Interviewer: The target is methylmalonyl-CoA epimerase from Chloroflexota: MGIEGLLKVGIAVKDLEEAKRLFGQVFGLASEGEDTYEPLSMRYSLSSLGNMLLELIQPTGPEGPIARFIKNHGEGLQHICFTVSDIEEVMKQLKQQGIEFVPESPFELDAAFGRAKFAFARPRAFNGVIVEFVEVVRPAA

The starting nanobody, numbered sequentially along its chain, is: QVQLVESGGALVQPGGSLRLSCAASGFSVSEYNMRWYRQAPGKEREWVAGMISLINAISYEDSVKGRFTISRDDARNTVYLQMNSLKPEDTAVYYCNVGLNVQYWGQGTQVTVSS

The two are predicted to dock like this:
């Protein structure tokens, strides 16, 4: 299985600019990449620390996974993300262990850190934790 | 012990170029996210460029995209910032940075862009 490392932790927030200000003031973390992903109705900011990323994520409307998370759980830690070398093979091996993904196939998009494929495991498989897998196809340059 | 030492800052004319160096010791630049910041007089320190070591990704603040290039030399344990098409607003002290158990900063190197 091609797990390469822990890339990021995602935090769902109601107000991205306020969260950026707080994390910037308290921890000295600058926003090092921001984008809006309209298909999932979210806007996010990335900051680096050590060899990892902290992702602050705000919903851009009443629908979508971040809005749903906040409605059901409030603001907080929403997911952890692992990098992988071959996302299709990782998904195949995890499915053989009974782990489910939604959607069943990885999706590909341009993220602030590059062109990448993404998959999300159902949190039931990981003690309620949303686990994301990312294969970076082309790192940002 | 962790140290970062910047060099290469100078006075240059607008449109000129400089290459800054950050010599690191006490850790490997290939294993951690290395970043450049800058601070102009009377302003807050701002992020300029960074490297995400795990995925070999690079990012830049919008105002320097296309003009600045971050790179590293693992054998020399050194990070670089190649600055082209320099503008007066790029005038600042430039710092390299790594976040390990705490934030580590170099002493800074002065870049002045003036005719």
């Amino acid at each position: 299985m091609g797990i390469e490392g822990l890339l990021k932790v995602g935090i769902a927030v109601k107000d991205l600019e306020e969260a950026k200000r707080l994390f910037g003031q308290v921890f000295g973390l600058a926003s090092e990449g921001e984008d809006t992903y309209e298909p999932l109705s979210m806007r996010y900011s990335l900051s680096s620390l050590g060899n990892m990323l902290l992702e602050l994520i705000q919903p851009t409307g009443p629908e979508g996974p971040i809005a749903r998370f906040i409605k059901n759980h409030g603001e907080g830690l929403q997911h952890i993300c692992f990098t992988v070398s071959d996302i299709e093979e990782v998904m195949k091996q995890l499915k053989q262990q009974g782990i489910e993904f939604v959607p069943e196939s990885p999706f590909e998009l341009d993220a602030a850190f590059g062109r990448a494929k993404f998959a999300f495991a159902r949190p039931r498989a990981f003690n309620g934790v949303i686990v994301e897998f990312v294969e970076v196809v082309r790192p940002a340059a | 012990q962790v140290q970062l030492v910047e060099s290469g800052g100078a006075l240059v004319q607008p449109g000129g170029s400089l290459r800054l160096s950050c010599a690191a010791s006490g850790f490997s630049v290939s294993e951690y996210n290395m970043r450049w910041y800058r601070q102009a007089p009377g302003k807050e320190r701002e992020w300029v460029a960074g490297m995400i070591s795990l995925i070999n990704a690079i990012s830049y603040e919008d105002s320097v995209k296309g003009r600045f290039t971050i790179s590293r030399d693992d054998a020399r344990n050194t990070v670089y910032l190649q600055m082209n098409s320099l503008k007066p607003e790029d005038t600042a002290v430039y710092y390299c940075n790594v976040g390990l158990n705490v934030q580590y900063w170099g002493q800074g190197t002065q870049v002045t862009v003036s005719s």

Designer: All structures and binding effects here are computed predictions, not measurements.

Interviewer: Would a mutant with glycine in place of Asn33 and leucine in place of Asn56 be a stronger or weaker candidate?

Designer: Far weaker, the predictions suggest, with no reliable binding arrangement. The binder's Asn33, in CDR1, sits against target Ser48, Gly50 and Asn51 and hydrogen-bonds to the backbone of Gly50 and Met52. Binder Asn56, in CDR2, only grazes the target. Losing Asn33 is the likelier cause, though the edits come together. The starting design remains the reference.

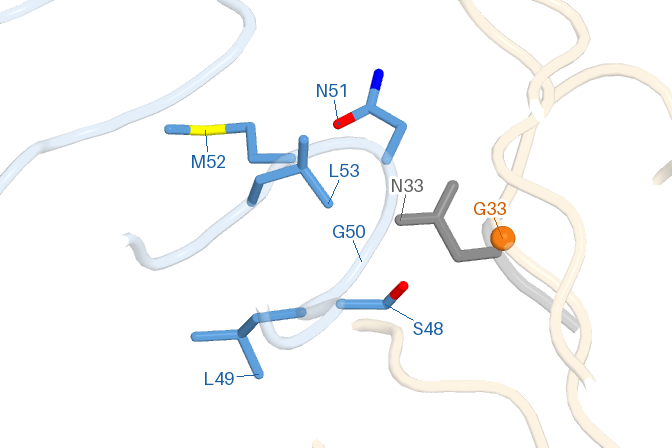
Glycine in place of Asn33 near target Ser48 to Leu53, with the old side chain gray, the new orange and the target blue. Here and below, any dashes link polar atoms that lie close in one sampled model; a bond that most other predictions lack is treated as absent in the text.

Interviewer: Does alanine in place of Asn33, with isoleucine in place of Gln103, improve or worsen binding?

Designer: It is predicted to worsen it greatly, again without a dependable complex. Binder Gln103, in CDR3, only brushes target Phe27 and Leu49. Suspicion falls on position 33, since alanine's methyl cannot replace the amide's hydrogen bonds.

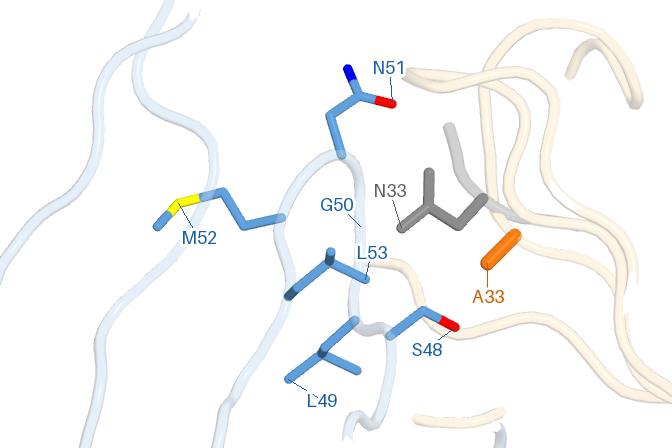
Alanine in place of Asn33, beside target Ser48 to Leu53.

Interviewer: How does binding shift with serine in place of both Leu54 and Asn56?

Designer: It doesn't appreciably shift in the prediction, so the reference stays. Binder Leu54, in CDR2, rests on target Gly5 and Leu7, whereas serine just skims Leu7 and Asn51. Position 56 stays peripheral. The leucine's packing seems dispensable, at least in this pairing.

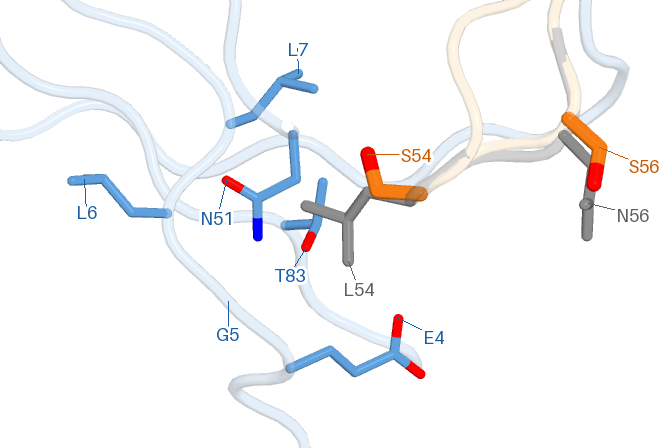
Serines in place of Leu54 and Asn56, with target Glu4 to Leu7, Asn51 and Thr83.

Interviewer: Would ordering valine in place of Ile55 and arginine in place of Ile58 give me a better binder?

Designer: Yes, a better predicted binder, and the new reference. In CDR2, Ile55 touches target Leu7, Phe113 and Val136, while the smaller valine meets Thr83 and Val136. Arg58 retains the backbone hydrogen bond to target Ala140 and the contact with Ala141. Binder Ile52 gains target Phe113 and binder Leu54 gains Asn51, although Asn33 loses some contact with Gly50. The loop may settle better, but neither edit can be credited alone.

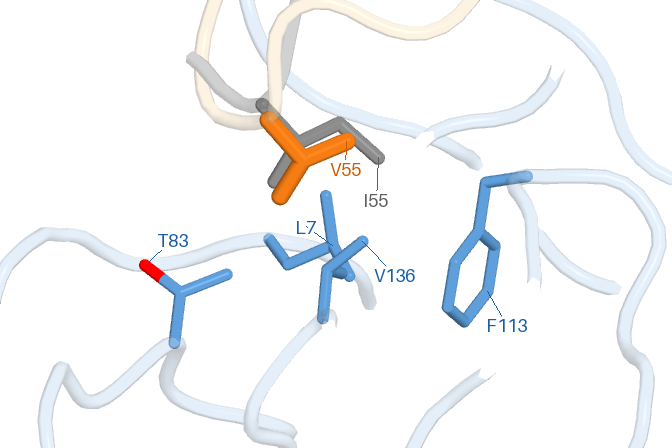
Valine in place of Ile55, among target Leu7, Thr83, Phe113 and Val136.

Interviewer: Is a mutant with lysine in place of Asn56 a stronger or weaker candidate?

Designer: Stronger, by prediction, and it becomes the reference. Like asparagine, the lysine hardly reaches target Pro139 and Ala140. Elsewhere, binder Val55 picks up target Leu7 and Phe113, and framework Trp47 picks up target Gly33. The benefit may be indirect, as the lysine's own contacts don't explain it.

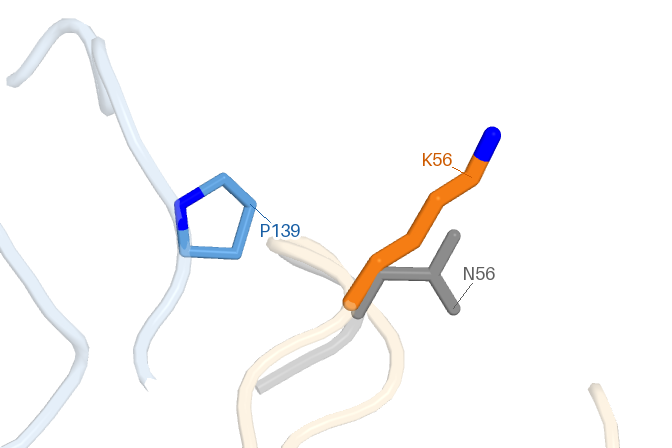
Lysine in place of Asn56, near target Pro139.

Interviewer: Does putting isoleucine back in place of Arg58 improve or worsen binding?

Designer: It worsens predicted binding, so arginine stays. Both residues make the same contacts with target Ala140 and Ala141, but binder Val55 loses target Phe113. This isolates a preference for arginine, perhaps because a flexible, charged side chain suits this edge of the interface better than a branched, greasy one.

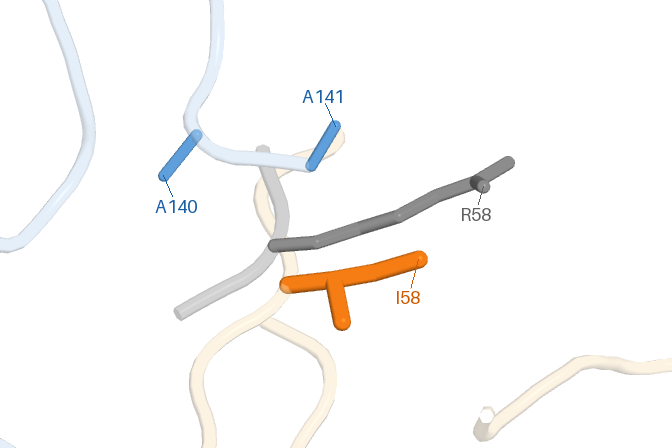
Isoleucine in place of Arg58, beside target Ala140 and Ala141.

Interviewer: How does binding shift with glycine in place of Arg35 and methionine in place of Gly99?

Designer: It shifts upward in the model, and both edits enter the reference. Binder Arg35 forms a salt bridge with target Glu32 and a hydrogen bond to the Ser48 backbone; glycine gives up both. In CDR3, Met99 keeps the backbone bond to target Gly50 and adds packing against Leu29, Ser48 and Leu49. Binder Gln103 also gains a bond to the target's Gly28 backbone. Hydrophobic burial plausibly outweighs the salt bridge, and removing arginine may make room for methionine, but their shares are unresolved.

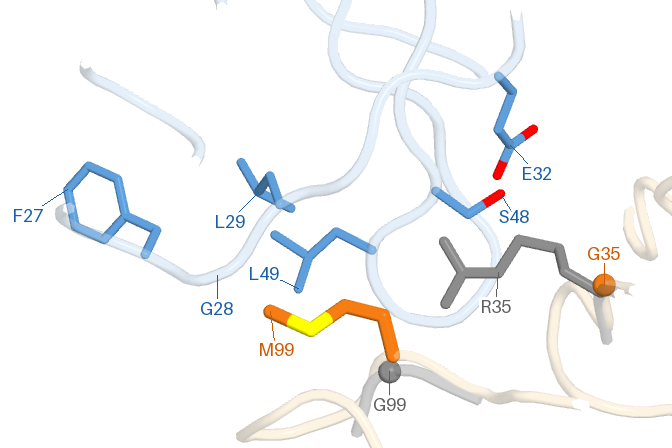
Methionine in place of Gly99 and glycine in place of Arg35, with target Phe27 to Leu29, Glu32, Ser48 and Leu49.

Interviewer: Would leucine in place of Asn33 and valine in place of Leu54 give me a better binder?

Designer: No, a much worse one is expected, with no trustworthy placement on the target. In the reference, Asn33 hydrogen-bonds to target Ser48 and the Met52 backbone, besides its backbone bond to Gly50. Leucine is similar in size but has no polar tip. Since position 54 tolerated serine earlier, I mainly suspect the loss of Asn33.

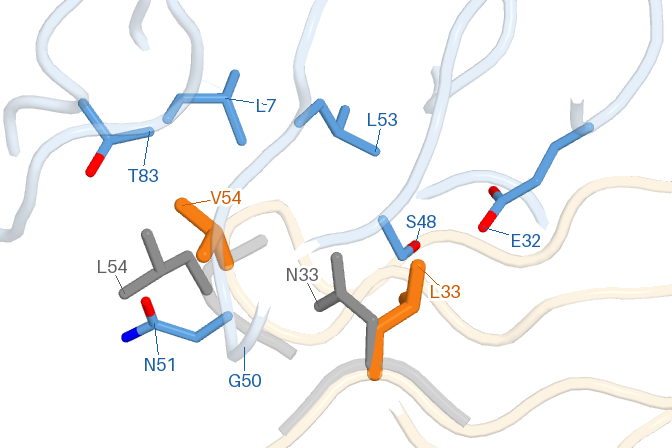
Leucine in place of Asn33 and valine in place of Leu54, overlaid on the earlier design's pose near target Leu7, Ser48, Gly50 and Asn51.

Interviewer: Would phenylalanine in place of Asn33, with isoleucine in place of Leu100, make a stronger or weaker candidate?

Designer: Far weaker, it seems: no convincing complex is predicted. Binder Leu100 only grazes target Leu49 and Gly50, while a ring at 33 would lose hydrogen bonds and probably crowd that same turn. Small, aliphatic and aromatic replacements for Asn33 have all fared badly, though always alongside another edit.

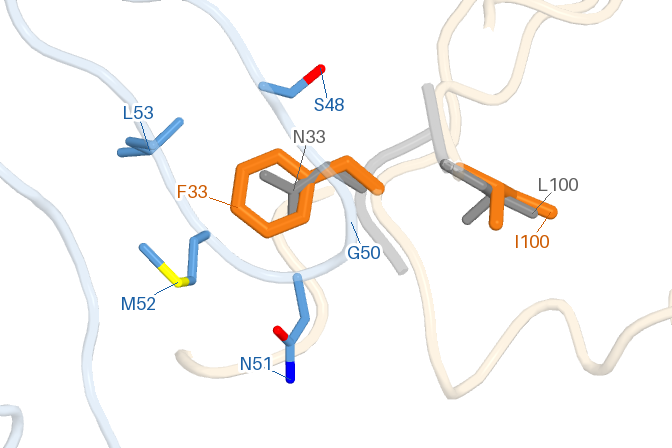
Phenylalanine in place of Asn33, near target Ser48 and Gly50 to Leu53.

Interviewer: Does arginine in place of Leu54 improve or worsen binding?

Designer: It worsens it in the prediction. Leucine lies against target Gly5, Leu7 and Asn51. Arginine keeps the first two, trades Asn51 for Thr83, and hydrogen-bonds to the backbone of Glu4 and Leu6. Those bonds may not repay the cost of partly burying a large, charged group.

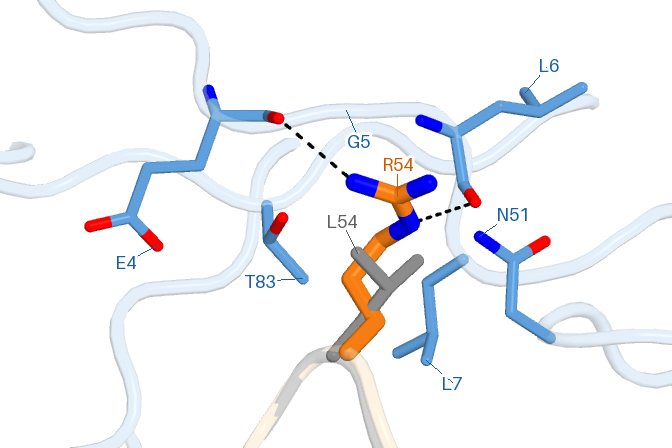
Arginine in place of Leu54, with target Glu4 to Leu7, Asn51 and Thr83.

Interviewer: How does binding shift with valine in place of Ala57 and arginine in place of Met99?

Designer: Sharply downward, with no credible arrangement computed. Binder Ala57 sits against target Phe113, where a branched side chain may be cramped. Arginine at 99 would bring charge to target Leu29 and Leu49. Either edit could be responsible.

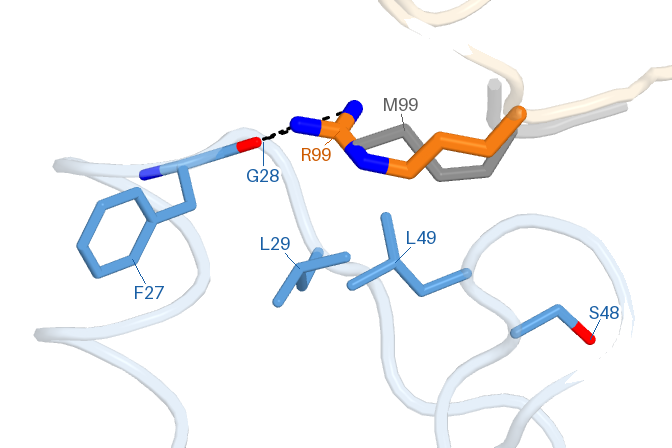
Arginine in place of Met99, near target Phe27 to Leu29, Ser48 and Leu49.

Interviewer: Would ordering leucine in place of Met99 give me a better binder?

Designer: No, a worse one by prediction. Leucine keeps target Leu29, Leu49 and the Gly50 backbone bond, but loses Ser48. Hydrophobicity alone seems insufficient; methionine's longer, unbranched chain probably fits more closely.

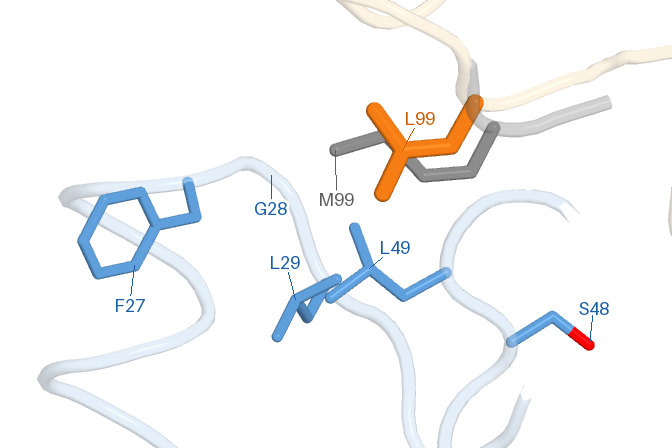
Leucine in place of Met99, near target Phe27 to Leu29, Ser48 and Leu49.

Interviewer: Is a mutant with arginine in place of Tyr32 and glutamine in place of Leu54 stronger or weaker?

Designer: Much weaker, the model suggests. Binder position 32, in CDR1, touches target Gly50 either way. Gln54 loses target Gly5, keeps Leu7 and Asn51, and adds bonds to the backbone of Leu6 and Asn51. The contacts don't explain so large a drop or show which edit causes it.

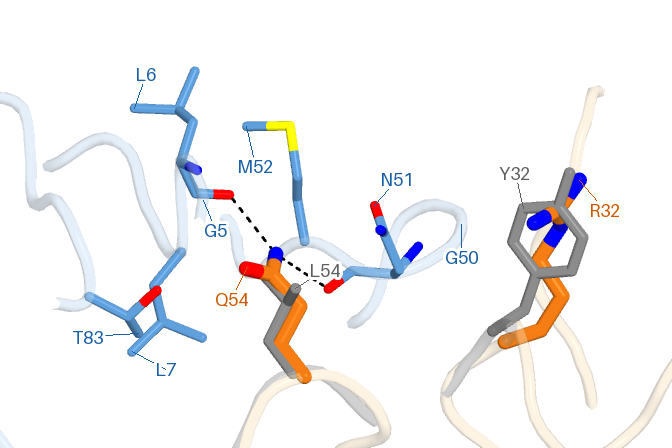
Glutamine in place of Leu54 and arginine in place of Tyr32, with target Gly5 to Leu7 and Gly50 to Met52.

Interviewer: Does isoleucine in place of Ala57 improve or worsen binding?

Designer: It is expected to worsen it. Isoleucine keeps target Phe113 and adds Val136, but neighboring binder Arg58 loses its backbone bond to target Ala140 and its contact with Ala141. The extra bulk appears to pry CDR2 away from the target's tail.

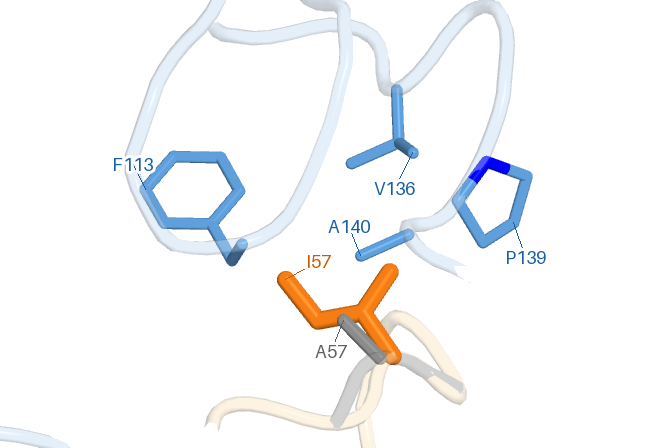
Isoleucine in place of Ala57, with target Phe113, Val136, Pro139 and Ala140.

Interviewer: How does binding shift with phenylalanine in place of Ala57 and tyrosine in place of Met99?

Designer: Downward, in the prediction. Phe57 adds target Ala112 to Phe113, while Tyr99 gains a hydrogen bond to the target's Phe27 backbone but loses Ser48. Binder Arg58 again lets go of Ala140 and Ala141. Both losses echo earlier single edits, so both rings may contribute.

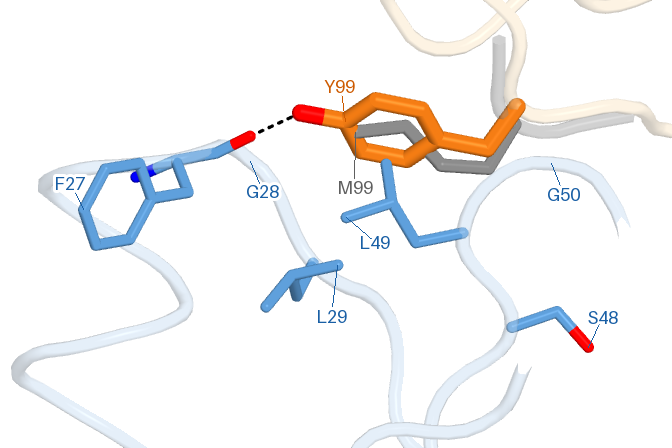
Tyrosine in place of Met99, with target Phe27 to Leu29 and Ser48 to Gly50.

Interviewer: Would ordering tyrosine in place of Val55 give me a better binder?

Designer: No, a worse predicted binder. Tyrosine keeps the reference's contacts with target Leu7, Thr83 and Val136 and adds Phe113, but binder Arg58 loses its backbone bond to target Ala140. Here too, bulk seems to displace the loop.

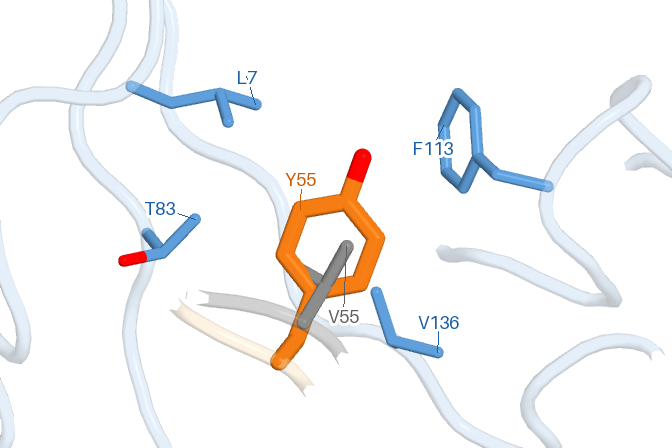
Tyrosine in place of Val55, among target Leu7, Thr83, Phe113 and Val136.

Interviewer: Which design is best overall?

Designer: The one carrying Gly35, Val55, Lys56, Arg58 and Met99. It is predicted to bind far better than the start, with a confidently modelled interface: QVQLVESGGALVQPGGSLRLSCAASGFSVSEYNMGWYRQAPGKEREWVAGMISLVKARSYEDSVKGRFTISRDDARNTVYLQMNSLKPEDTAVYYCNVMLNVQYWGQGTQVTVSS

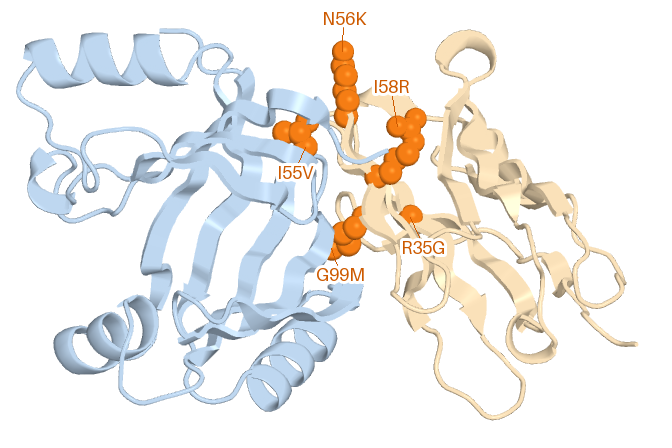
The final complex, with the target pale blue, the binder pale orange and side chains that differ from the start as orange spheres.

Interviewer: What does this target want from a binder?

Designer: The predictions favor a close fit around the target's Ser48 to Met52 turn. Binder Asn33 supplies a small hydrogen-bonding amide there, and Met99 a flexible hydrophobic chain against Leu29, Ser48 and Leu49. With Met99 present, the salt bridge from position 35 appears unnecessary.

In CDR2, they favor compact Val55 and Ala57 against the patch of target Leu7, Val136 and Phe113, with Lys56 and Arg58 at the edge. Leucine suits position 54, though serine may be tolerated.

They argue against replacing Asn33, putting long polar side chains at 54, or putting leucine, arginine or tyrosine at 99, although several of these appear only in paired edits. They also disfavor bulk at 55 or 57, where added packing repeatedly comes with loss of the backbone bond between binder Arg58 and target Ala140.